Engineer: The target is the FKBP-type domain of bovine peptidyl-prolyl cis-trans isomerase FKBP9.

Target sequence: GDFVRYHYVGTFPDGQKFDSSYDRDSTFNVFVGKGQLIAGMDQALVGMCVNERRFVKIPPKLAYGSDGVSGVIPPDSVLHFDVLLMDIW

Starting minibinder: MYIRAVAGENRDGTVWLILEDEEAADDELVIYELERNEDGEMGLYFFDEDGESVFVPEEELIEAAREAVRRRLSVEEFAEAVLEAVERARRRAQ

Predicted structure:
Amino acid sequence: GDFVRYHYVGTFPDGQKFDSSYDRDSTFNVFVGKGQLIAGMDQALVGMCVNERRFVKIPPKLAYGSDGVSGVIPPDSVLHFDVLLMDIW
Amino acid sequence: MYIRAVAGENRDGTVWLILEDEEAADDELVIYELERNEDGEMGLYFFDEDGESVFVPEEELIEAAREAVRRRLSVEEFAEAVLEAVERARRRAQ
């Protein structure tokens, strides 16, 4: 239920970036556990401290599954994230 | 020990990196969280084939990633650089 601000880089397994908060020059700001994130990211943020960094491998069942995101995430994609927690409000 | 690693550079000049233990299944959530060792350093624990842990300071991983970006290392070359960092850390622990 915490409101967090974090930076991230999301890539496919080969390192190809599909999304990054750094490319927007802005943190991603969300309530954890409110369905605003793929399930794997909600799980990965549990217990993070401010200024902590995590590297995360998320299986498709905890990401976008077999549906993917048209034009962005292919079906059944494994996703990798480099996550840096900036703040907890 | 087999490590797959990728590194890149953000717009602000900081680096990002992705680490993957090739033995982990693609259907598992894997979280590589940085931990504080007994000396207070932040870093990552790697485990060898015998289950022995090796602590690598975060700054060594970041420096390896920065070097990989600067030299435009391939995935294989960067994985070797990470393994070298692990080996240096192992030797320090002996």

Analyst: All structures and binding effects here are computed estimates, untested by experiment.

Engineer: The first round makes Val15Asn and Ala24Gln in the binder, where the old residues form backbone hydrogen bonds to target Arg53 and Lys57, respectively. Does the target get a stronger partner?

Analyst: No, a far weaker one is predicted, so the start remains the working design. No reliable pose emerges. Asparagine may suit a strand less well than valine, but either replacement could be responsible.

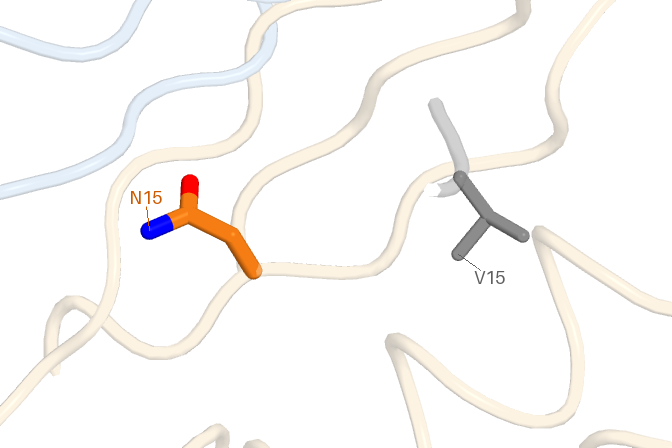
Val15Asn is overlaid on the earlier pose, old side chain gray and new orange, with no target residue (otherwise blue) close enough to draw. In every panel, a dashed line is a polar contact in that particular model; some don't hold up in repeat predictions, and the text doesn't count them.

Engineer: Binder Asp26 forms a salt bridge with target Lys57 and touches Val78, while binder Val30 pairs backbones with Lys57 and rests against it. How do you rate Asp26Leu with Val30Phe?

Analyst: Very harmful to predicted binding, and neither is kept. The binder's placement becomes uncertain. Leucine cannot form the salt bridge, which may contribute.

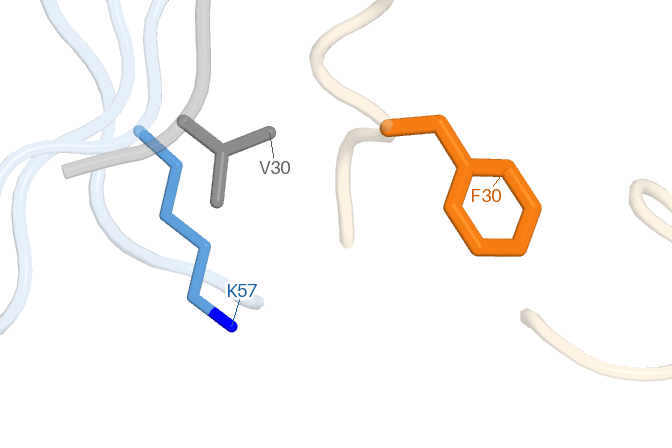
Val30Phe is overlaid on the earlier pose beside target Lys57.

Engineer: Binder Asn10 lies against target Tyr22, and binder Glu28 grazes target Lys57 and Pro59. True or false: Asn10Met with Glu28Tyr changes binding very little.

Analyst: False; predicted binding deteriorates sharply, and both are dropped. There is no dependable pose, and the modest old contacts don't explain so large a loss.

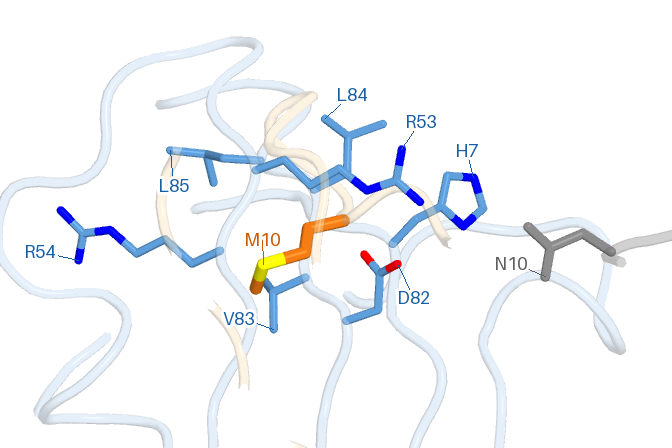
Asn10Met is overlaid on the earlier pose, with target residues including Arg53, Asp82 and Leu84.

Engineer: Binder Glu33 forms a salt bridge with target Arg54 but sits near the like-charged Glu52. Binder Val75, in a helix, has no steady contact. Do Glu33Arg and Val75Asn make a stronger partner?

Analyst: Yes, a stronger one is predicted, and both enter the working design. Arg33 lies against target Arg54 despite their shared charge, and Asn75 brushes target Asp14. Relieving repulsion from Glu52 may outweigh the lost bridge, though the two replacements' effects can't be separated.

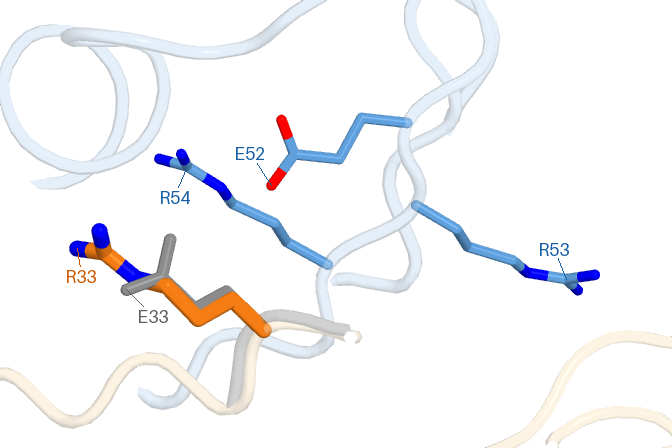
Glu33Arg is shown with target Glu52, Arg53 and Arg54.

Engineer: Rate Asn10Tyr with Ile31Phe. Binder Asn10 touches target Tyr22, and Ile31, on the binder's third strand, sits against target Ala44 and Arg54.

Analyst: Most likely very harmful, according to the predictions, so both are discarded. No clear binding arrangement appears. The space beside Ala44 may be too tight for a ring, although Tyr10 could also be the cause.

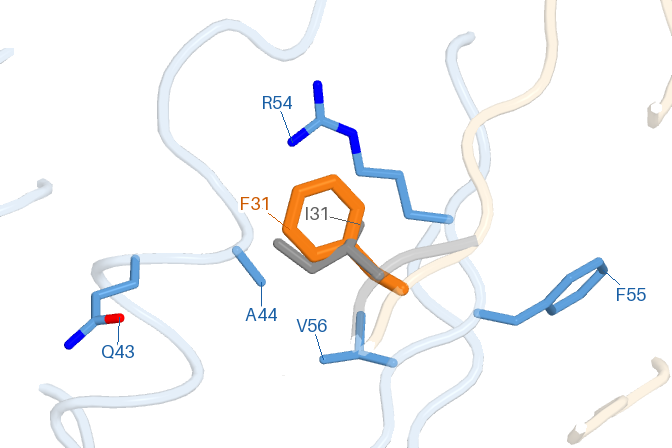
Ile31Phe appears with target residues including Gln43, Ala44 and Arg54.

Engineer: On the binder's second strand, Trp16 covers target Val9, Thr11 and Asp82, and Ile18 meets target His80. True or false: Trp16Thr with Ile18Tyr makes little difference.

Analyst: False; modelled binding is far poorer, and the working design stands. The pose is unresolved, but threonine presumably cannot cover the surface that tryptophan's broad ring does.

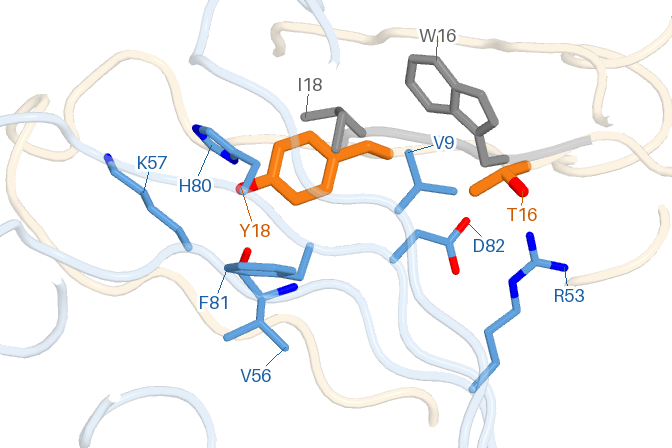
Trp16Thr and Ile18Tyr are overlaid on the earlier pose, with target residues including Val9, His80 and Asp82.

Engineer: Binder Arg11 hydrogen-bonds to the backbone of target Asp23 and forms a salt bridge with Asp25. Binder Val15 has its backbone bond to target Arg53. Do Arg11Ser and Val15Ile give a stronger partner?

Analyst: No, an equivalent one is predicted, so neither is adopted. Ser11 hydrogen-bonds to Asp23, and Ile15 keeps the backbone bond. Binder Trp16 gains contact with target Gly15, and binder Glu58 a salt bridge to target Arg53. The Asp25 bridge seems dispensable.

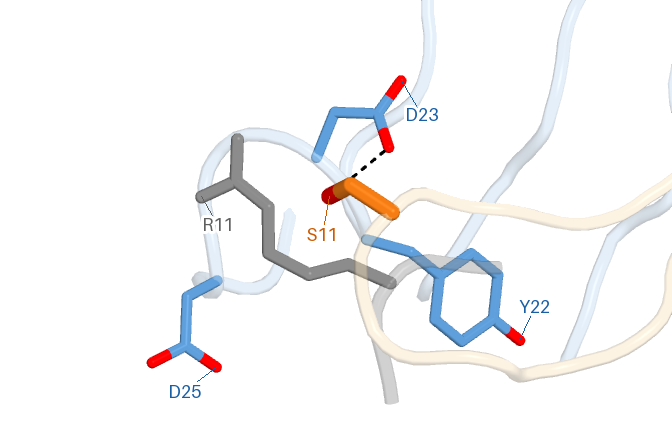
Arg11Ser is shown with target Tyr22, Asp23 and Asp25.

Engineer: Val6, on the binder's first strand, touches target Gly15, and Ala25, in a binder loop, makes a backbone hydrogen bond to target Lys57. Rate Val6Ser with Ala25Pro.

Analyst: Beneficial to predicted binding, and both are carried forward. Ser6 only skims Gly15, while Pro25 keeps the bond. Binder Ile18 gains target Phe81 and Asp82, binder Trp16 loses Asp82, and binder Glu58 bridges to target Arg53. Proline may stiffen the loop in a useful shape, though serine could contribute too.

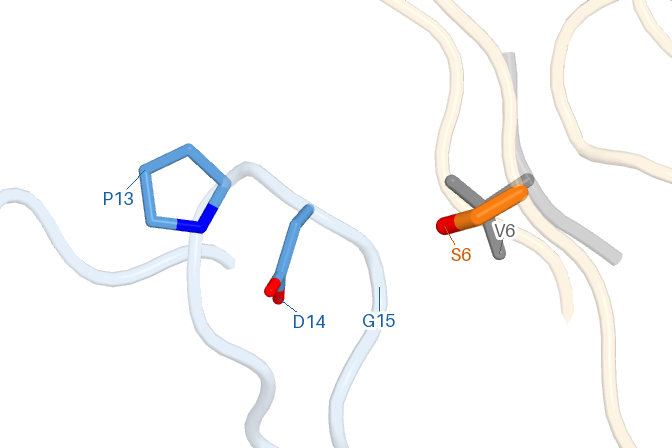
Val6Ser appears with target Pro13, Asp14 and Gly15.

Engineer: Binder Arg11 still engages target Asp23 and Asp25, and binder Leu34 leans on target Arg53 and Phe55. True or false: Arg11Asp with Leu34His changes binding very little.

Analyst: True, as modelled, so the working design stays. Asp11 keeps a backbone bond to Asp23 but brings like charges together. His34 retains both contacts and adds hydrogen bonds to the Arg53 backbone. A gain and a loss may cancel, or both may be small.

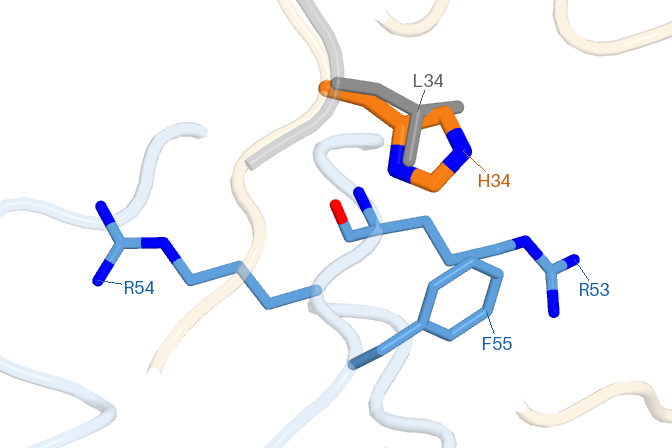
Leu34His is shown with target Arg53, Arg54 and Phe55.

Engineer: Binder Glu28 lightly touches target Lys57 and Pro59, and binder Arg33 rests on target Arg54. Would Glu28Ile with Arg33Gln make a stronger partner?

Analyst: No, a much weaker one is expected, and neither is retained. No trustworthy pose is available. Both pairs that replace Glu28 fare badly, so its charge may matter to the loop, but its sparse contacts offer no explanation.

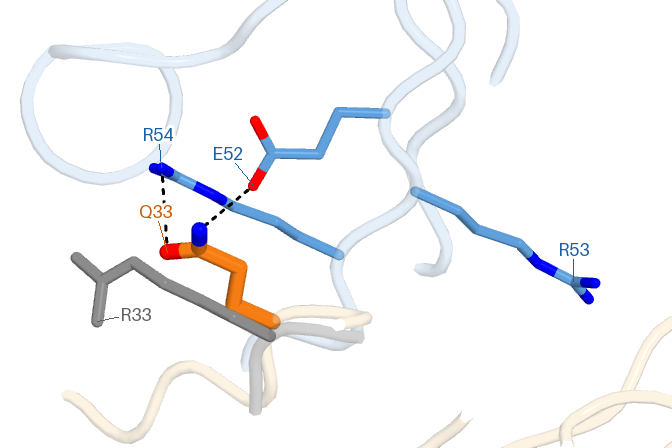
Arg33Gln appears with target Glu52, Arg53 and Arg54.

Engineer: Rate Leu19Ile with Arg33Lys. Leu19, on the binder's second strand, contacts target Phe55, while Arg33 lies against target Arg54.

Analyst: Most likely beneficial; predicted binding improves, and both join the working design. Ile19 and Lys33 keep those contacts, and binder Glu9 gains a backbone hydrogen bond to target Lys17. Branched isoleucine may steady the strand, and lysine may fit more easily beside Arg54, but neither can take sole credit.

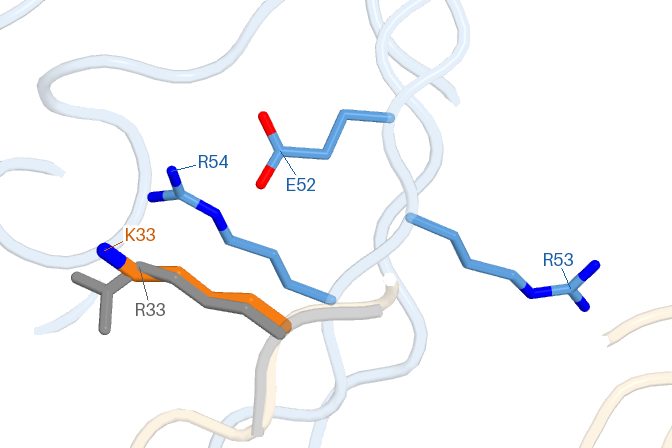
Arg33Lys is shown with target Glu52, Arg53 and Arg54.

Engineer: Binder Pro25 has its backbone bond to target Lys57, and Leu29, in the same loop, nestles against target Gly40, Gln43 and Ile58. True or false: Pro25Tyr with Leu29Trp hardly alters binding.

Analyst: False; computed binding falls steeply, and both are rejected. Tyr25 keeps the bond, while Trp29 hydrogen-bonds to the Gly40 backbone and also reaches target Ala44, Pro59 and Leu62. However, binder Asp26 loses its Lys57 salt bridge, Ile19 loses target Phe55, and Glu9 loses target Lys17. The added bulk may shift the binder off more useful contacts.

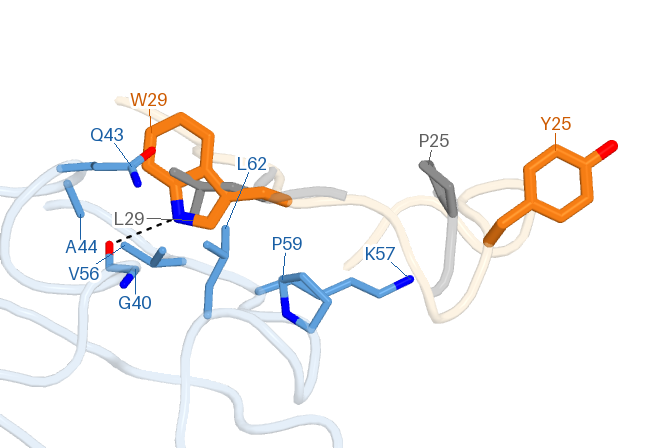
Leu29Trp and Pro25Tyr appear with target residues including Gly40, Gln43, Lys57 and Pro59.

Engineer: Binder Ala24 makes a backbone bond to target Lys57, and binder Lys33 lies along target Arg54. Do Ala24Asp and Lys33Ser give a stronger partner?

Analyst: No, a weaker one is predicted, so neither stays. Asp24 preserves the bond, and Ser33 hydrogen-bonds to target Glu52 and Arg54. Those bonds may not repay the lost packing of a long side chain, or Asp24 may disturb an already acidic loop.

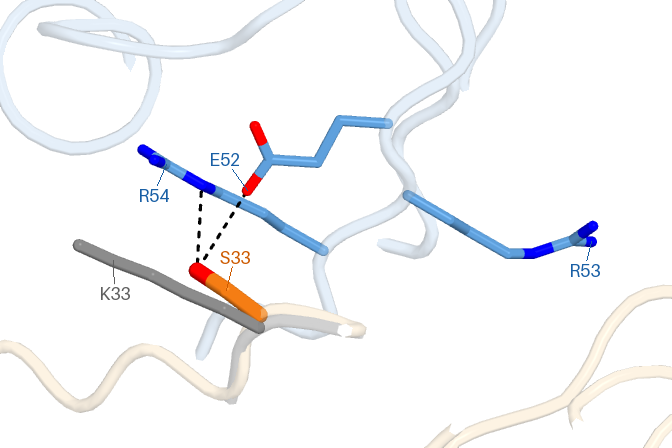
Lys33Ser is shown with target Glu52, Arg53 and Arg54.

Engineer: Binder Ile18 sits against target His80, Phe81 and Asp82, and binder Asp27 has a backbone bond to target Lys61. How do Ile18Leu and Asp27Val rate?

Analyst: Very harmful in the predictions, and both are set aside. The binder cannot be placed reliably. Leucine's different branching may spoil the fit, or valine may suit the loop poorly while removing a negative charge near Lys61.

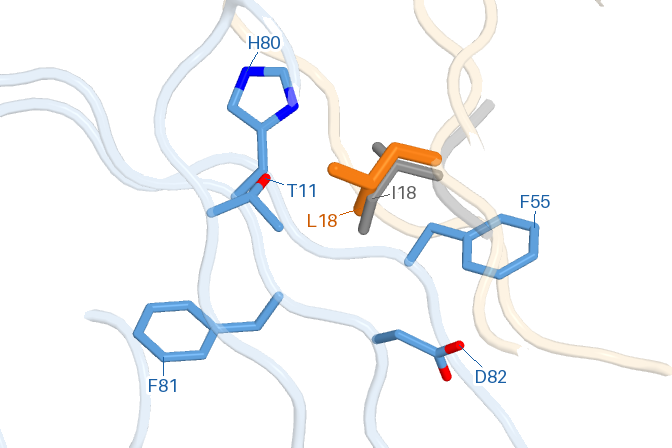
Ile18Leu is overlaid on the earlier pose, with target residues including His80, Phe81 and Asp82.

Engineer: Binder Tyr32 pairs backbones with target Phe55 and presses against it, next to Lys33 on target Arg54. True or false: Tyr32Arg with Lys33Gly leaves binding much the same.

Analyst: False; expected binding worsens greatly, and the working design holds. Arg32 keeps the backbone pairing, but binder positions 19, 32 and 34 all stop packing against Phe55. Gly33 scarcely reaches target Arg53 and Arg54. This suggests that backbone pairing needs side-chain packing around it.

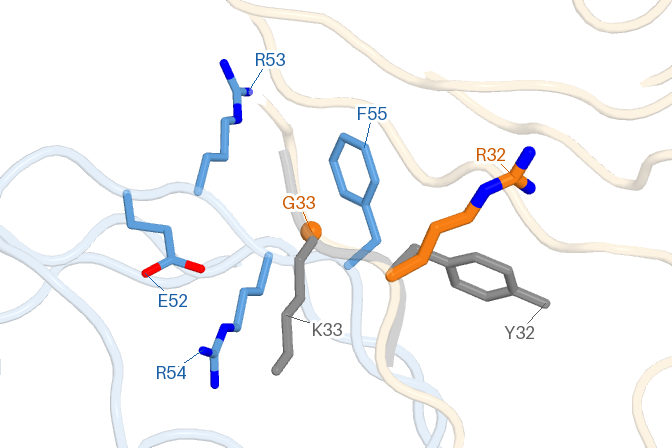
Tyr32Arg and Lys33Gly appear with target Glu52, Arg53, Arg54 and Phe55.

Engineer: Binder Trp16 covers target Val9 and Thr11, and binder Asp27 has its backbone bond to target Lys61. Do Trp16Lys and Asp27Gly make a stronger partner?

Analyst: No, a far weaker one is predicted, and both are dropped. No settled pose emerges. Lysine may be a poor substitute for the flat ring, or glycine may loosen the loop.

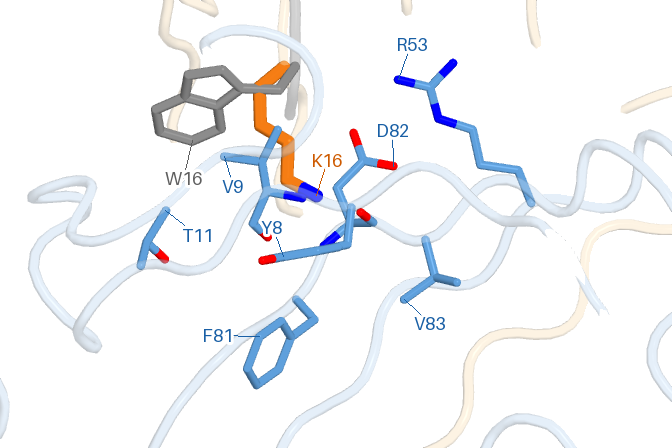
Trp16Lys is overlaid on the earlier pose, with target residues including Val9, Thr11 and Asp82.

Engineer: Binder Val30 pairs backbones with target Lys57. Binder Leu34 does so with target Arg53, and lies against it and Phe55. Rate Val30Trp with Leu34Trp.

Analyst: Harmful to modelled binding, and neither is kept. Both tryptophans preserve those contacts, and Trp30 adds packing against Lys57. Binder Trp16 and Ile18 gain contacts too, but binder Leu17 loses Phe55 and its backbone bond to target Asp82. The large rings may displace the second strand.

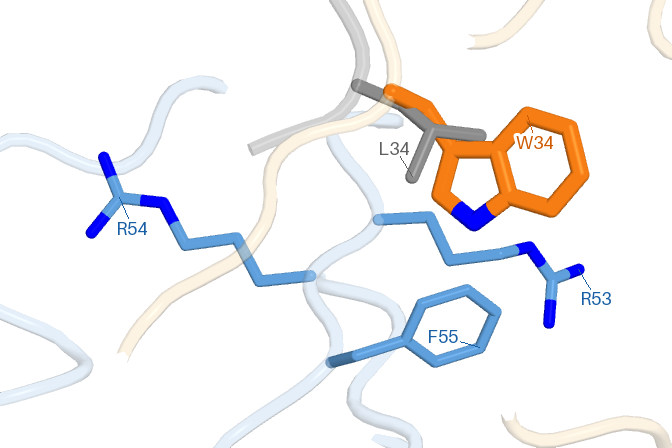
Leu34Trp is shown with target Arg53, Arg54 and Phe55.

Engineer: Which design is best overall?

Analyst: The one carrying Val6Ser, Leu19Ile, Ala25Pro, Glu33Lys and Val75Asn. It is predicted to bind far better than the start, with a confidently modelled interface.

Final sequence: MYIRASAGENRDGTVWLIIEDEEAPDDELVIYKLERNEDGEMGLYFFDEDGESVFVPEEELIEAAREAVRRRLSNEEFAEAVLEAVERARRRAQ

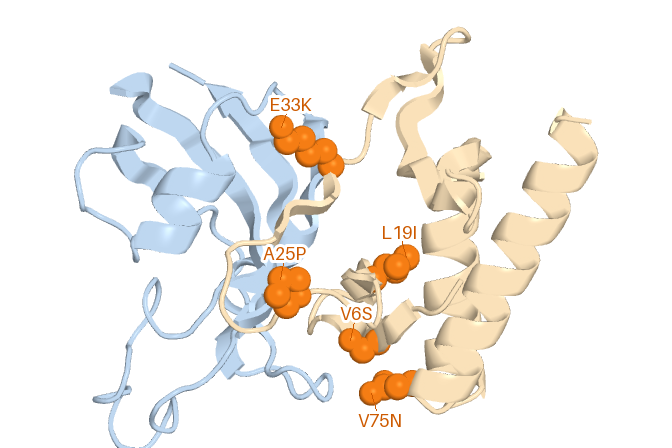
The final complex shows the target in pale blue and the binder in pale orange, with side chains that differ from the start as orange spheres.

Engineer: What does this target want from a binder?

Analyst: The predictions favor a strand, binder residues 30 to 34, that pairs with the backbone of target Arg53, Phe55 and Lys57, while binder Leu17, Ile19, Tyr32 and Leu34 surround Phe55 with nonpolar surface. They favor a broad ring at binder position 16, isoleucine at 18, and a long, positive side chain at 33. Binder Glu20 and Asp26 supply negative charge for target Lys57, and proline at binder position 25 appears to suit the loop. Binder position 11 seems tolerant.

They disfavor large rings at binder positions 29 to 31 and removing the acids at 26 to 28, and extra contacts alone promise no gain. Because every round pairs two replacements, each preference at a single position remains an inference.